# Replacements in a minibinder against 5-formyltetrahydrofolate cyclo-ligase

The binder covers a surface of 5-formyltetrahydrofolate cyclo-ligase from Petrotogaceae that runs from the N-terminal helix across several neighbouring loops and strands. Leucine, isoleucine and tyrosine side chains lie among charged residues there, many of them lysine or arginine. The binder is a helical miniprotein of 63 residues. All structures and outcomes here are computed rather than measured, so real binding may differ.

Target sequence: MTKEEIRREILKKRINLKPQFYEQYSKEIIKKVLLILQDLDYKSIALYYPIKNEVNTLPLIEKLLKESKEVYLPKLIGKKMFMSRLHSLDLLKANKYKIPEPINNDFSSQIDIYIIPAIAYDLRKYRIGYGGGYYDNYFIENKKTLLIGIIFDFQLVNYFEENENDIKVDIVITEKRIIQ

Starting binder sequence: MMTKEELERQIFSKFYFVSRAVSDEVQQILEPLFFKVREGGDIEELEEFLDLLRRIDEELDKR

This is the structural model for those sequences.
């Protein structure tokens, strides 16, 4: 399958995931993320606001804020993505794509852990994103620290032909497994 | 000049984000066009659809 065929097939499956399974599998993934995070010494972490049935990070974001971690979410300015400080889930403003973003422009290029969304990963942990190059371009200018990819297990594919600039993450987590 | 694969990638990306911000009526127009690309539209059809998506994206900037 080509990357484009993977994107279309997997997005269709994810959008059609029934709400009961979406909530159940998201909880299982977040539990595994928390187990990994508790063993790490970190101050700052970037996540994402879930859209179109992406793994539900909102409970994780809320927990991290309560633990006084520095939480960052993406903010789009033109064609470029920045990581902006989030102080509360009440302090969000939707962008032109109706994606919630932090209301401020307190950007950081020094972030200890990234939890990033994807369309797919293969078993080698190469990422298929949404095709816009936002994370790919972000990591040209920002240090790749610890990258954690979270997807539902059906978004895990056996293999695809990567290109030279595709992101490989350090850990992939699904409701069924952790790939390190 | 873009390859067909690059056009399909940009169409997917633009559709994924733009479709979130358009009305249901516009979405119903865009979805059949997006599925036509999936069925292997020629280069000219892909370029026309990408141009349409880019124009919609630019209109979202004006809001």
């Amino acid at each position: 399958m080509t990357k484009e065929e993977i994107r279309r097939e997997i997005l269709k499956k994810r959008i059609n995931l029934k709400p009961q399974f979406y909530e159940q599998y998201s909880k299982e993934i977040i539990k595994k993320v928390l187990l990994i995070l508790q063993d790490l010494d970190y101050k700052s972490i970037a996540l994402y606001y879930p859209i179109k049935n992406e793994v539900n990070t909102l409970p994780l974001i809320e927990k991290l804020l309560k633990e006084s971690k520095e939480v960052y979410l993406p903010k789009l300015i033109g064609k470029k993505m920045f990581m902006s400080r989030l102080h509360s889930l009440d302090l969000l403003k939707a962008n032109k794509y109706k994606i919630p973003e932090p209301i401020n422009n307190d950007f950081s290029s020094q972030i200890d852990i990234y939890i990033i969304p994807a369309i797919a990963y293969d078993l080698r942990k190469y990422r298929i994103g949404y095709g816009g190059g936002y994370y790919d371009n972000y990591f040209i200018e920002n240090k790749k620290t610890l990258l954690i990819g979270i997807i539902f297990d059906f978004q895990l594919v056996n293999y695809f032909e990567e290109n030279e600039n595709d992101i490989k993450v350090d850990i992939v987590i699904t409701e069924k497994r952790i790939i390190q | 000049m873009m390859t067909k694969e690059e056009l399909e990638r940009q169409i997917f990306s633009k559709f994924y984000f733009v479709s979130r911000a358009v009305s249901d009526e516009v979405q119903q127009i865009l979805e059949p066009l997006f599925f036509k690309v999936r069925e292997g539209g020629d280069i000219e059809e892909l370029e026309e659809f990408l141009d349409l998506l880019r124009r919609i994206d630019e209109e979202l900037d004006k809001r």

Each mutant is made from the best design so far, called the working design, and compared with it.

## F12E

The binder's Phe12, on helix 1, rests against the target's Arg7, Leu11, Ile119 and Tyr130. The predicted affinity conferred by F12E trails that of the working design. Glu12 leaves those partners and forms a salt bridge with target Arg8, while binder Ser13 and Tyr16 gain hydrogen bonds to target Tyr130 and Lys52, respectively. These polar gains probably cannot make up for removing a ring from a largely hydrophobic patch. Phe12 stays.

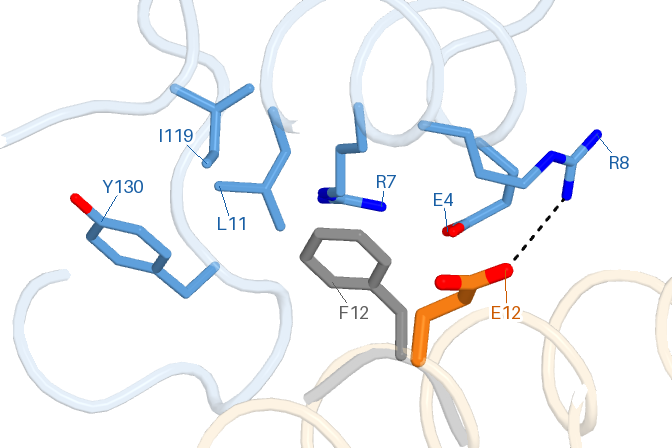
F12E near target Arg7, Arg8, Leu11, Ile119 and Tyr130, with the old side chain in gray, the new one in orange and target residues in blue. Throughout, dashed lines are the polar contacts of just the one model drawn; the description keeps to bonds found in a majority of the models.

## R20N

Arg20, further along the binder's helix 1, touches target Ile51, Tyr97 and Lys98 and hydrogen-bonds to the backbone of Tyr97 and Lys98. R20N makes predicted binding much stronger, and this mutant becomes the working design.

Asn20 keeps the contact with target Ile51 and the bond to the Tyr97 backbone but lets go of Lys98. Elsewhere, binder Tyr16 gains a hydrogen bond to target Glu54, binder Phe35 meets target Lys12 and Ile15, and binder Phe17 parts from target Tyr130. A likely explanation is that a short, neutral amide supplies the backbone bond without placing bulk and positive charge among the target's lysines.

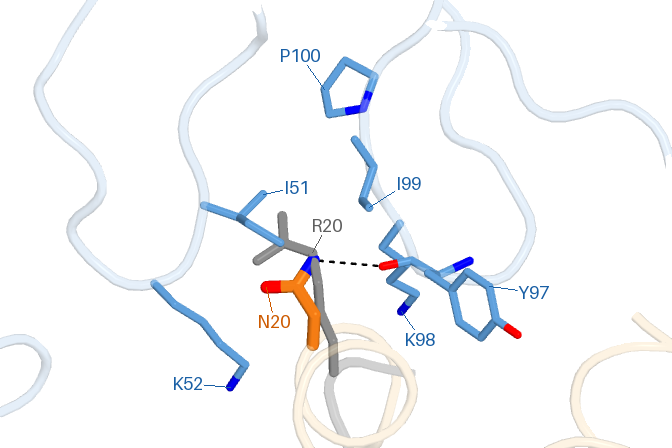
R20N beside target Ile51, Lys52, Tyr97 and Lys98.

## E8K

Glu8 on the binder's helix 1 lies against target Glu4. Predicted binding by the E8K mutant resembles that of the working design. Lys8 still touches Glu4, and binder Arg38 no longer sits close to the like-charged target Arg8. The reversed charge produces no salt bridge, which may be why it matters so little. Glu8 is retained.

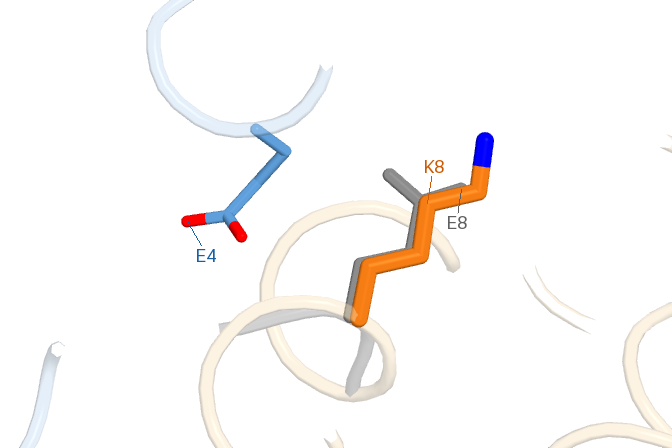
E8K next to target Glu4.

## N20W

The binder's Asn20 contacts target Ile51 and bonds to the backbone of target Tyr97. Versus the working design, N20W is predicted to bind worse. Trp20 spreads over the target's Ile51, Lys52 and Lys98, and its hydrogen bond goes to the Lys98 backbone instead. The broader contact apparently does not substitute for a compact side chain bonded to Tyr97, and Asn20 remains.

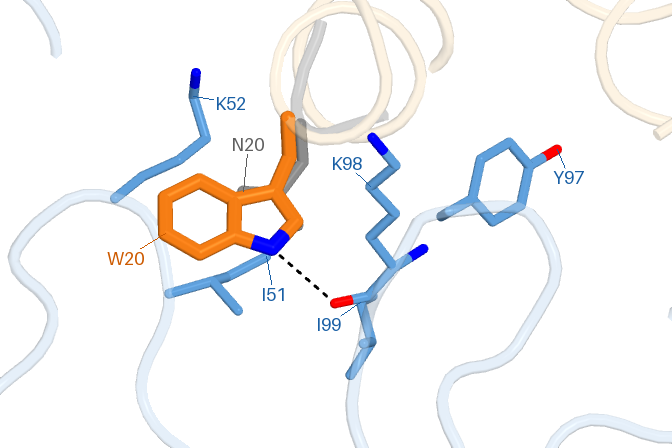
N20W among target Ile51, Lys52, Tyr97 and Lys98.

## F12A and S19G

On the binder's helix 1, Phe12 covers target Arg7, Leu11, Ile119 and Tyr130, and Ser19 hydrogen-bonds to target Lys52. The computed affinity conferred by F12A with S19G falls far below that of the working design.

Ala12 only grazes the target's Glu4, Arg7 and Tyr130, and Gly19 hardly reaches Lys52. Among other shifts, binder Tyr16 loses its contact with target Leu11 and its bond to target Arg14. Emptying the hydrophobic patch is a plausible cause, but glycine also removes a hydrogen bond and may loosen the helix, so the loss cannot be assigned to either replacement. Both are dropped.

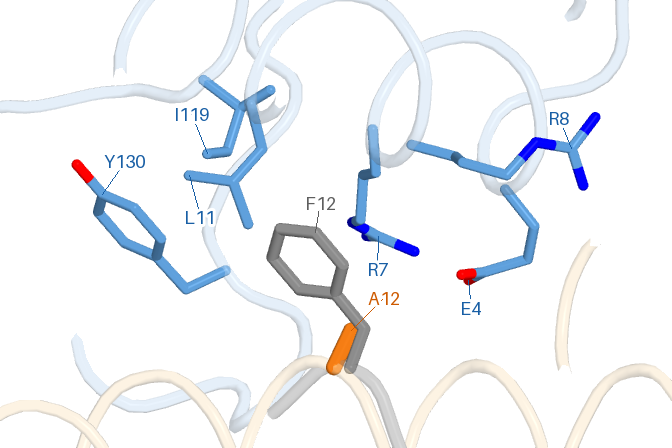
F12A with target Glu4, Arg7, Leu11, Ile119 and Tyr130.

## E5R

Glu5, early in the binder's helix 1, makes only glancing contact with target Glu4. E5R leaves predicted binding essentially no different. Arg5 leans more fully on Glu4, and the backbone of binder Arg38 gains a hydrogen bond to target Arg8. These additions seem to be worth little, and the replacement is not kept.

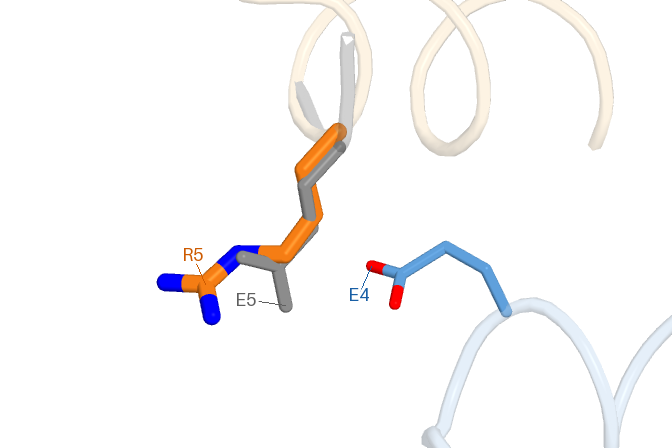
E5R alongside target Glu4.

## F12M and F15Y

The binder's Phe12 sits on target Arg7, Leu11, Ile119 and Tyr130, while Phe15, a helical turn away, brushes target Leu11. Modelled binding by the mutant carrying F12M and F15Y trails that of the working design. Met12 reaches the same partners as the ring did, and Tyr15 has no stable contact with the target. A flexible methionine may fill the patch less well than a flat ring, or the new hydroxyl may be unwelcome; this pair cannot separate the two. Both phenylalanines stay.

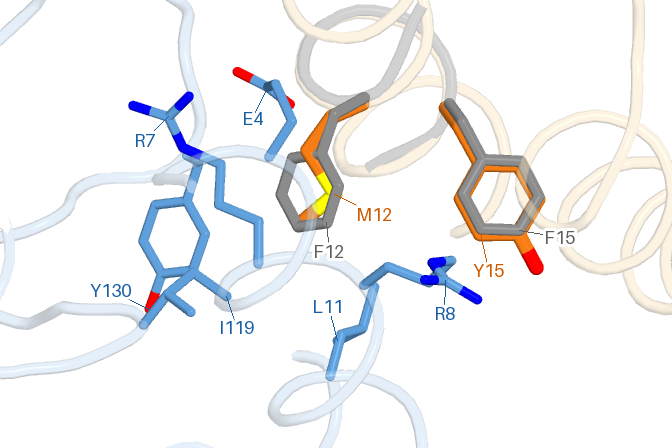
F12M and F15Y near target Arg7, Leu11, Ile119 and Tyr130.

## E31D

Glu31 on the binder's helix 2 touches target Ile15. Versus the working design, E31D is expected to bind about equally well. The shorter Asp31 has no lasting hold on the target, which suggests that this contact contributes little. The working design keeps Glu31.

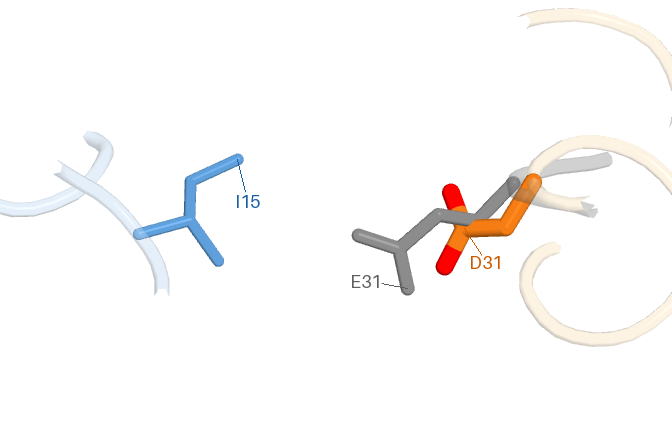
E31D and target Ile15.

## E8L

The binder's Glu8 adjoins target Glu4. The predicted affinity conferred by E8L roughly equals that of the working design. Leu8 preserves the contact, while binder Arg38 loses its salt bridge to target Glu4. Acidic, basic and hydrophobic side chains fare alike here, so the position appears indifferent to their chemistry. Glu8 stays.

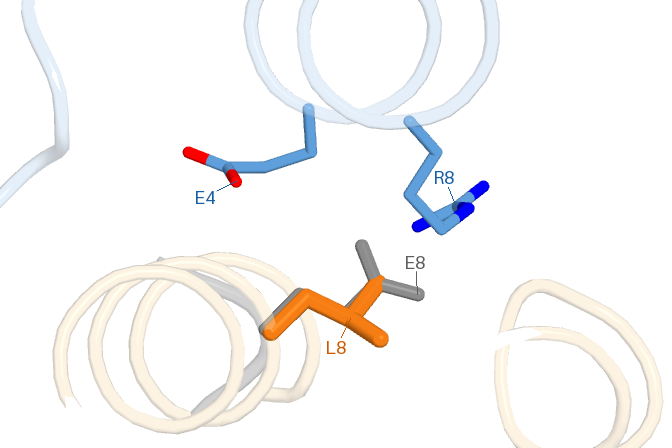
E8L near target Glu4 and Arg8.

## N20D

The binder's Asn20 lies against target Ile51 and hydrogen-bonds to the target's Tyr97 backbone. N20D makes predicted binding weaker. Asp20 gives up both interactions for a salt bridge with target Lys52, and among other changes binder Phe35 loses touch with target Arg8 and Ile15. Aspartate matches asparagine in size, but its carboxylate cannot donate a hydrogen bond to a backbone carbonyl, which probably explains the difference. Asn20 is kept.

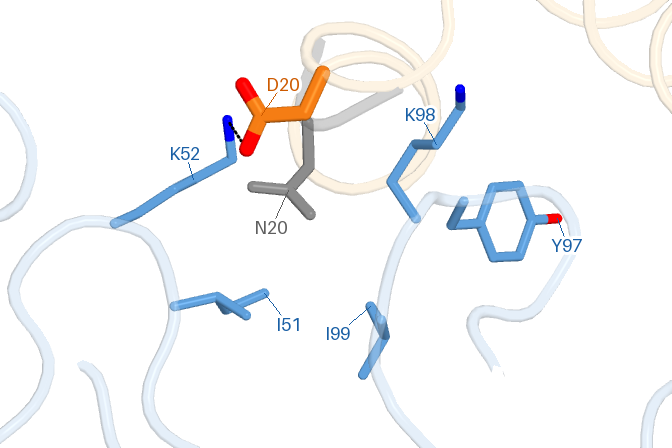
N20D with target Ile51, Lys52, Tyr97 and Lys98.

## A21G and S23E

Ala21, at the end of the binder's helix 1, contacts target Tyr97 and Lys98, while Ser23 in the following loop has no regular partner on the target. Predicted binding by the mutant carrying A21G and S23E surpasses that of the working design, and both replacements are carried forward.

Gly21 forms a backbone-to-backbone hydrogen bond with target Tyr97, Glu23 just reaches target Lys98, and binder Asp57 loses a backbone bond to target Lys96. Removing the methyl group may let the main chains approach, and glutamate may suit the nearby lysine. Neither replacement is tested alone, so the source of the gain is unresolved.

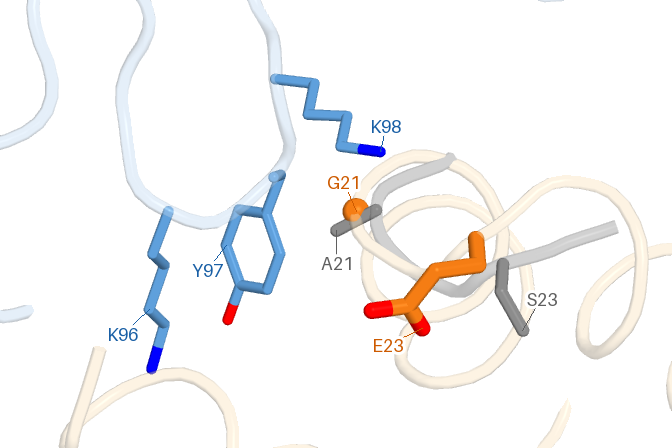
A21G and S23E beside target Lys96, Tyr97 and Lys98.

## Q10E

Gln10 on the binder's helix 1 does not consistently touch the target. Q10E makes no appreciable difference to predicted binding. Glu10 also stays clear, although the backbone of binder Arg9 gains a bond to target Glu4. The side chain probably lies outside the interface, and Gln10 remains.

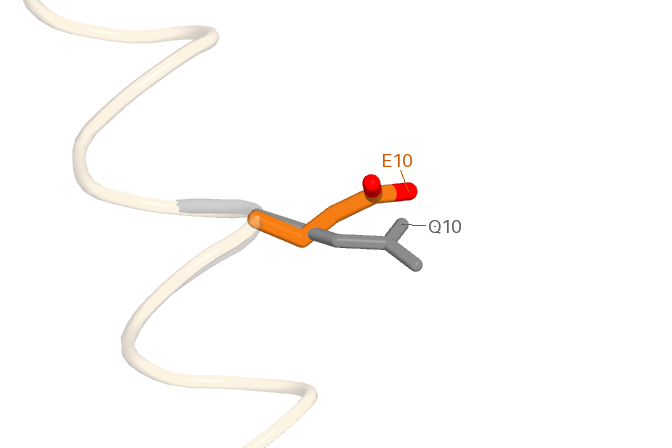
Q10E, with no target residue close enough to be drawn.

## N20V

The binder's Asn20 still links target Ile51 with the target's Tyr97 backbone. Versus the working design, N20V is computed to bind worse. Val20 nestles against target Ile51 and Lys52, but its side chain cannot hydrogen-bond. Being small and neutral seems insufficient without a donor group, so Asn20 stays.

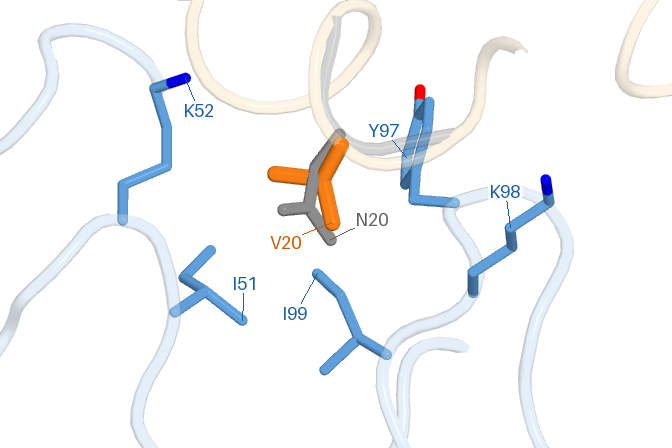
N20V near target Ile51, Lys52, Tyr97 and Lys98.

## R38M

Arg38 on the binder's helix 2 forms a salt bridge with target Glu4 and bonds to its backbone, while also lying against the like-charged target Arg8. The predicted affinity conferred by R38M exceeds that of the working design, and the replacement is adopted.

Met38 merely skims target Arg8. Binder Phe12 now touches that arginine, and binder Glu39 gains a salt bridge with target Lys12. Relief of charge repulsion, together with these new contacts, plausibly outweighs the lost bonds to Glu4.

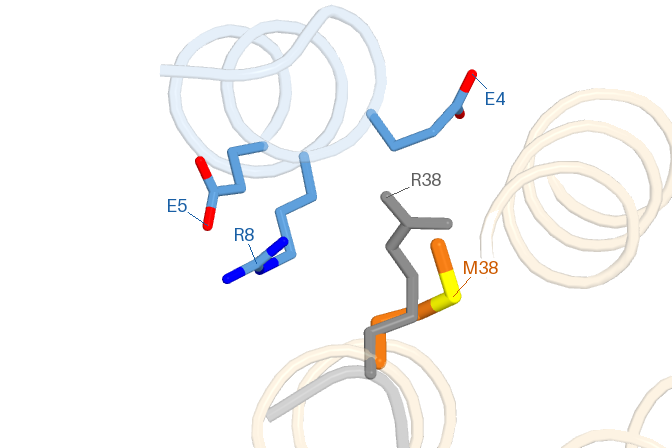
R38M beside target Glu4, Glu5 and Arg8.

## E8K and Q27L

The binder's Glu8 touches target Glu4, and its Gln27, on helix 2, makes no persistent target contact. Together, E8K and Q27L leave predicted binding about the same. Lys8 stays against Glu4 and Leu27 finds no partner. Binder Met38 settles onto target Arg8 and binder Ser13 gains a main-chain bond with target Tyr130, but binder Phe12 and Glu39 lose their respective links to target Arg8 and Lys12. These shifts may cancel, and neither replacement is kept.

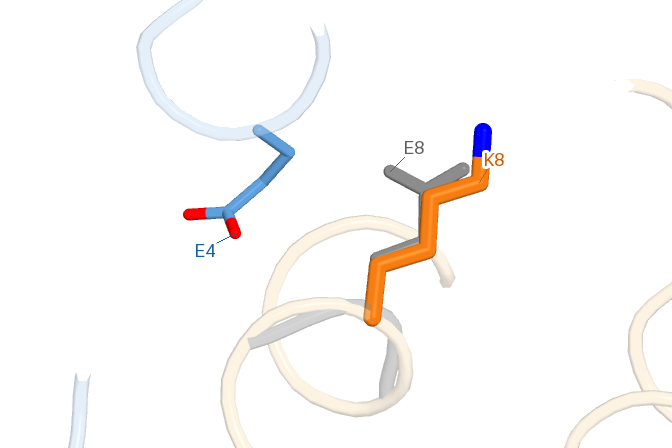
E8K with target Glu4.

## The final design

The best design carries R20N, A21G, S23E and R38M. It is predicted to bind far better than the starting design, and its interface is modelled with confidence.

Final binder sequence: MMTKEELERQIFSKFYFVSNGVEDEVQQILEPLFFKVMEGGDIEELEEFLDLLRRIDEELDKR

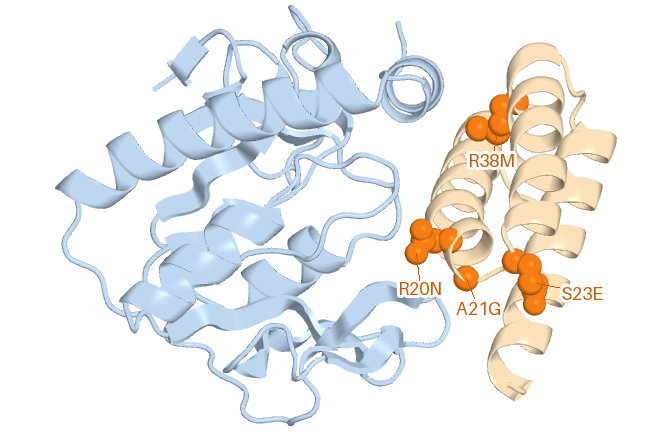
The whole final complex, with the target in pale blue, the binder in pale orange and side chains that differ from the start as orange spheres.

## What this target wants from a binder

The predictions favor an aromatic face on the binder's helix 1. Phe12 covers the target patch around Leu11, Ile119 and Tyr130, and every mutant lacking it fares worse, though only F12E isolates the position. Binder Tyr16 bonds to target Arg14 and Glu54, and binder Phe17 meets target Tyr97, Ile99 and Tyr134. From the other helices, binder Phe35 covers target Leu11, Lys12 and Ile15, while binder Asp57 and Asp61 pair with target Lys96. Apart from Phe12, these roles rest on modelled contacts alone.

At binder position 20, the predictions favor a compact, neutral hydrogen-bond donor facing the target's Tyr97 backbone: asparagine outperforms arginine, tryptophan, aspartate and valine. They also favor Gly21 with Glu23 as a pair, and methionine over arginine at position 38. Binder positions 5, 8, 10, 27 and 31 tolerate the replacements tried without benefiting.

The predictions argue against placing arginine beside the target's Arg8 or Lys98, and against trading the hydrophobic contacts at binder position 12 or the backbone bond at position 20 for a salt bridge.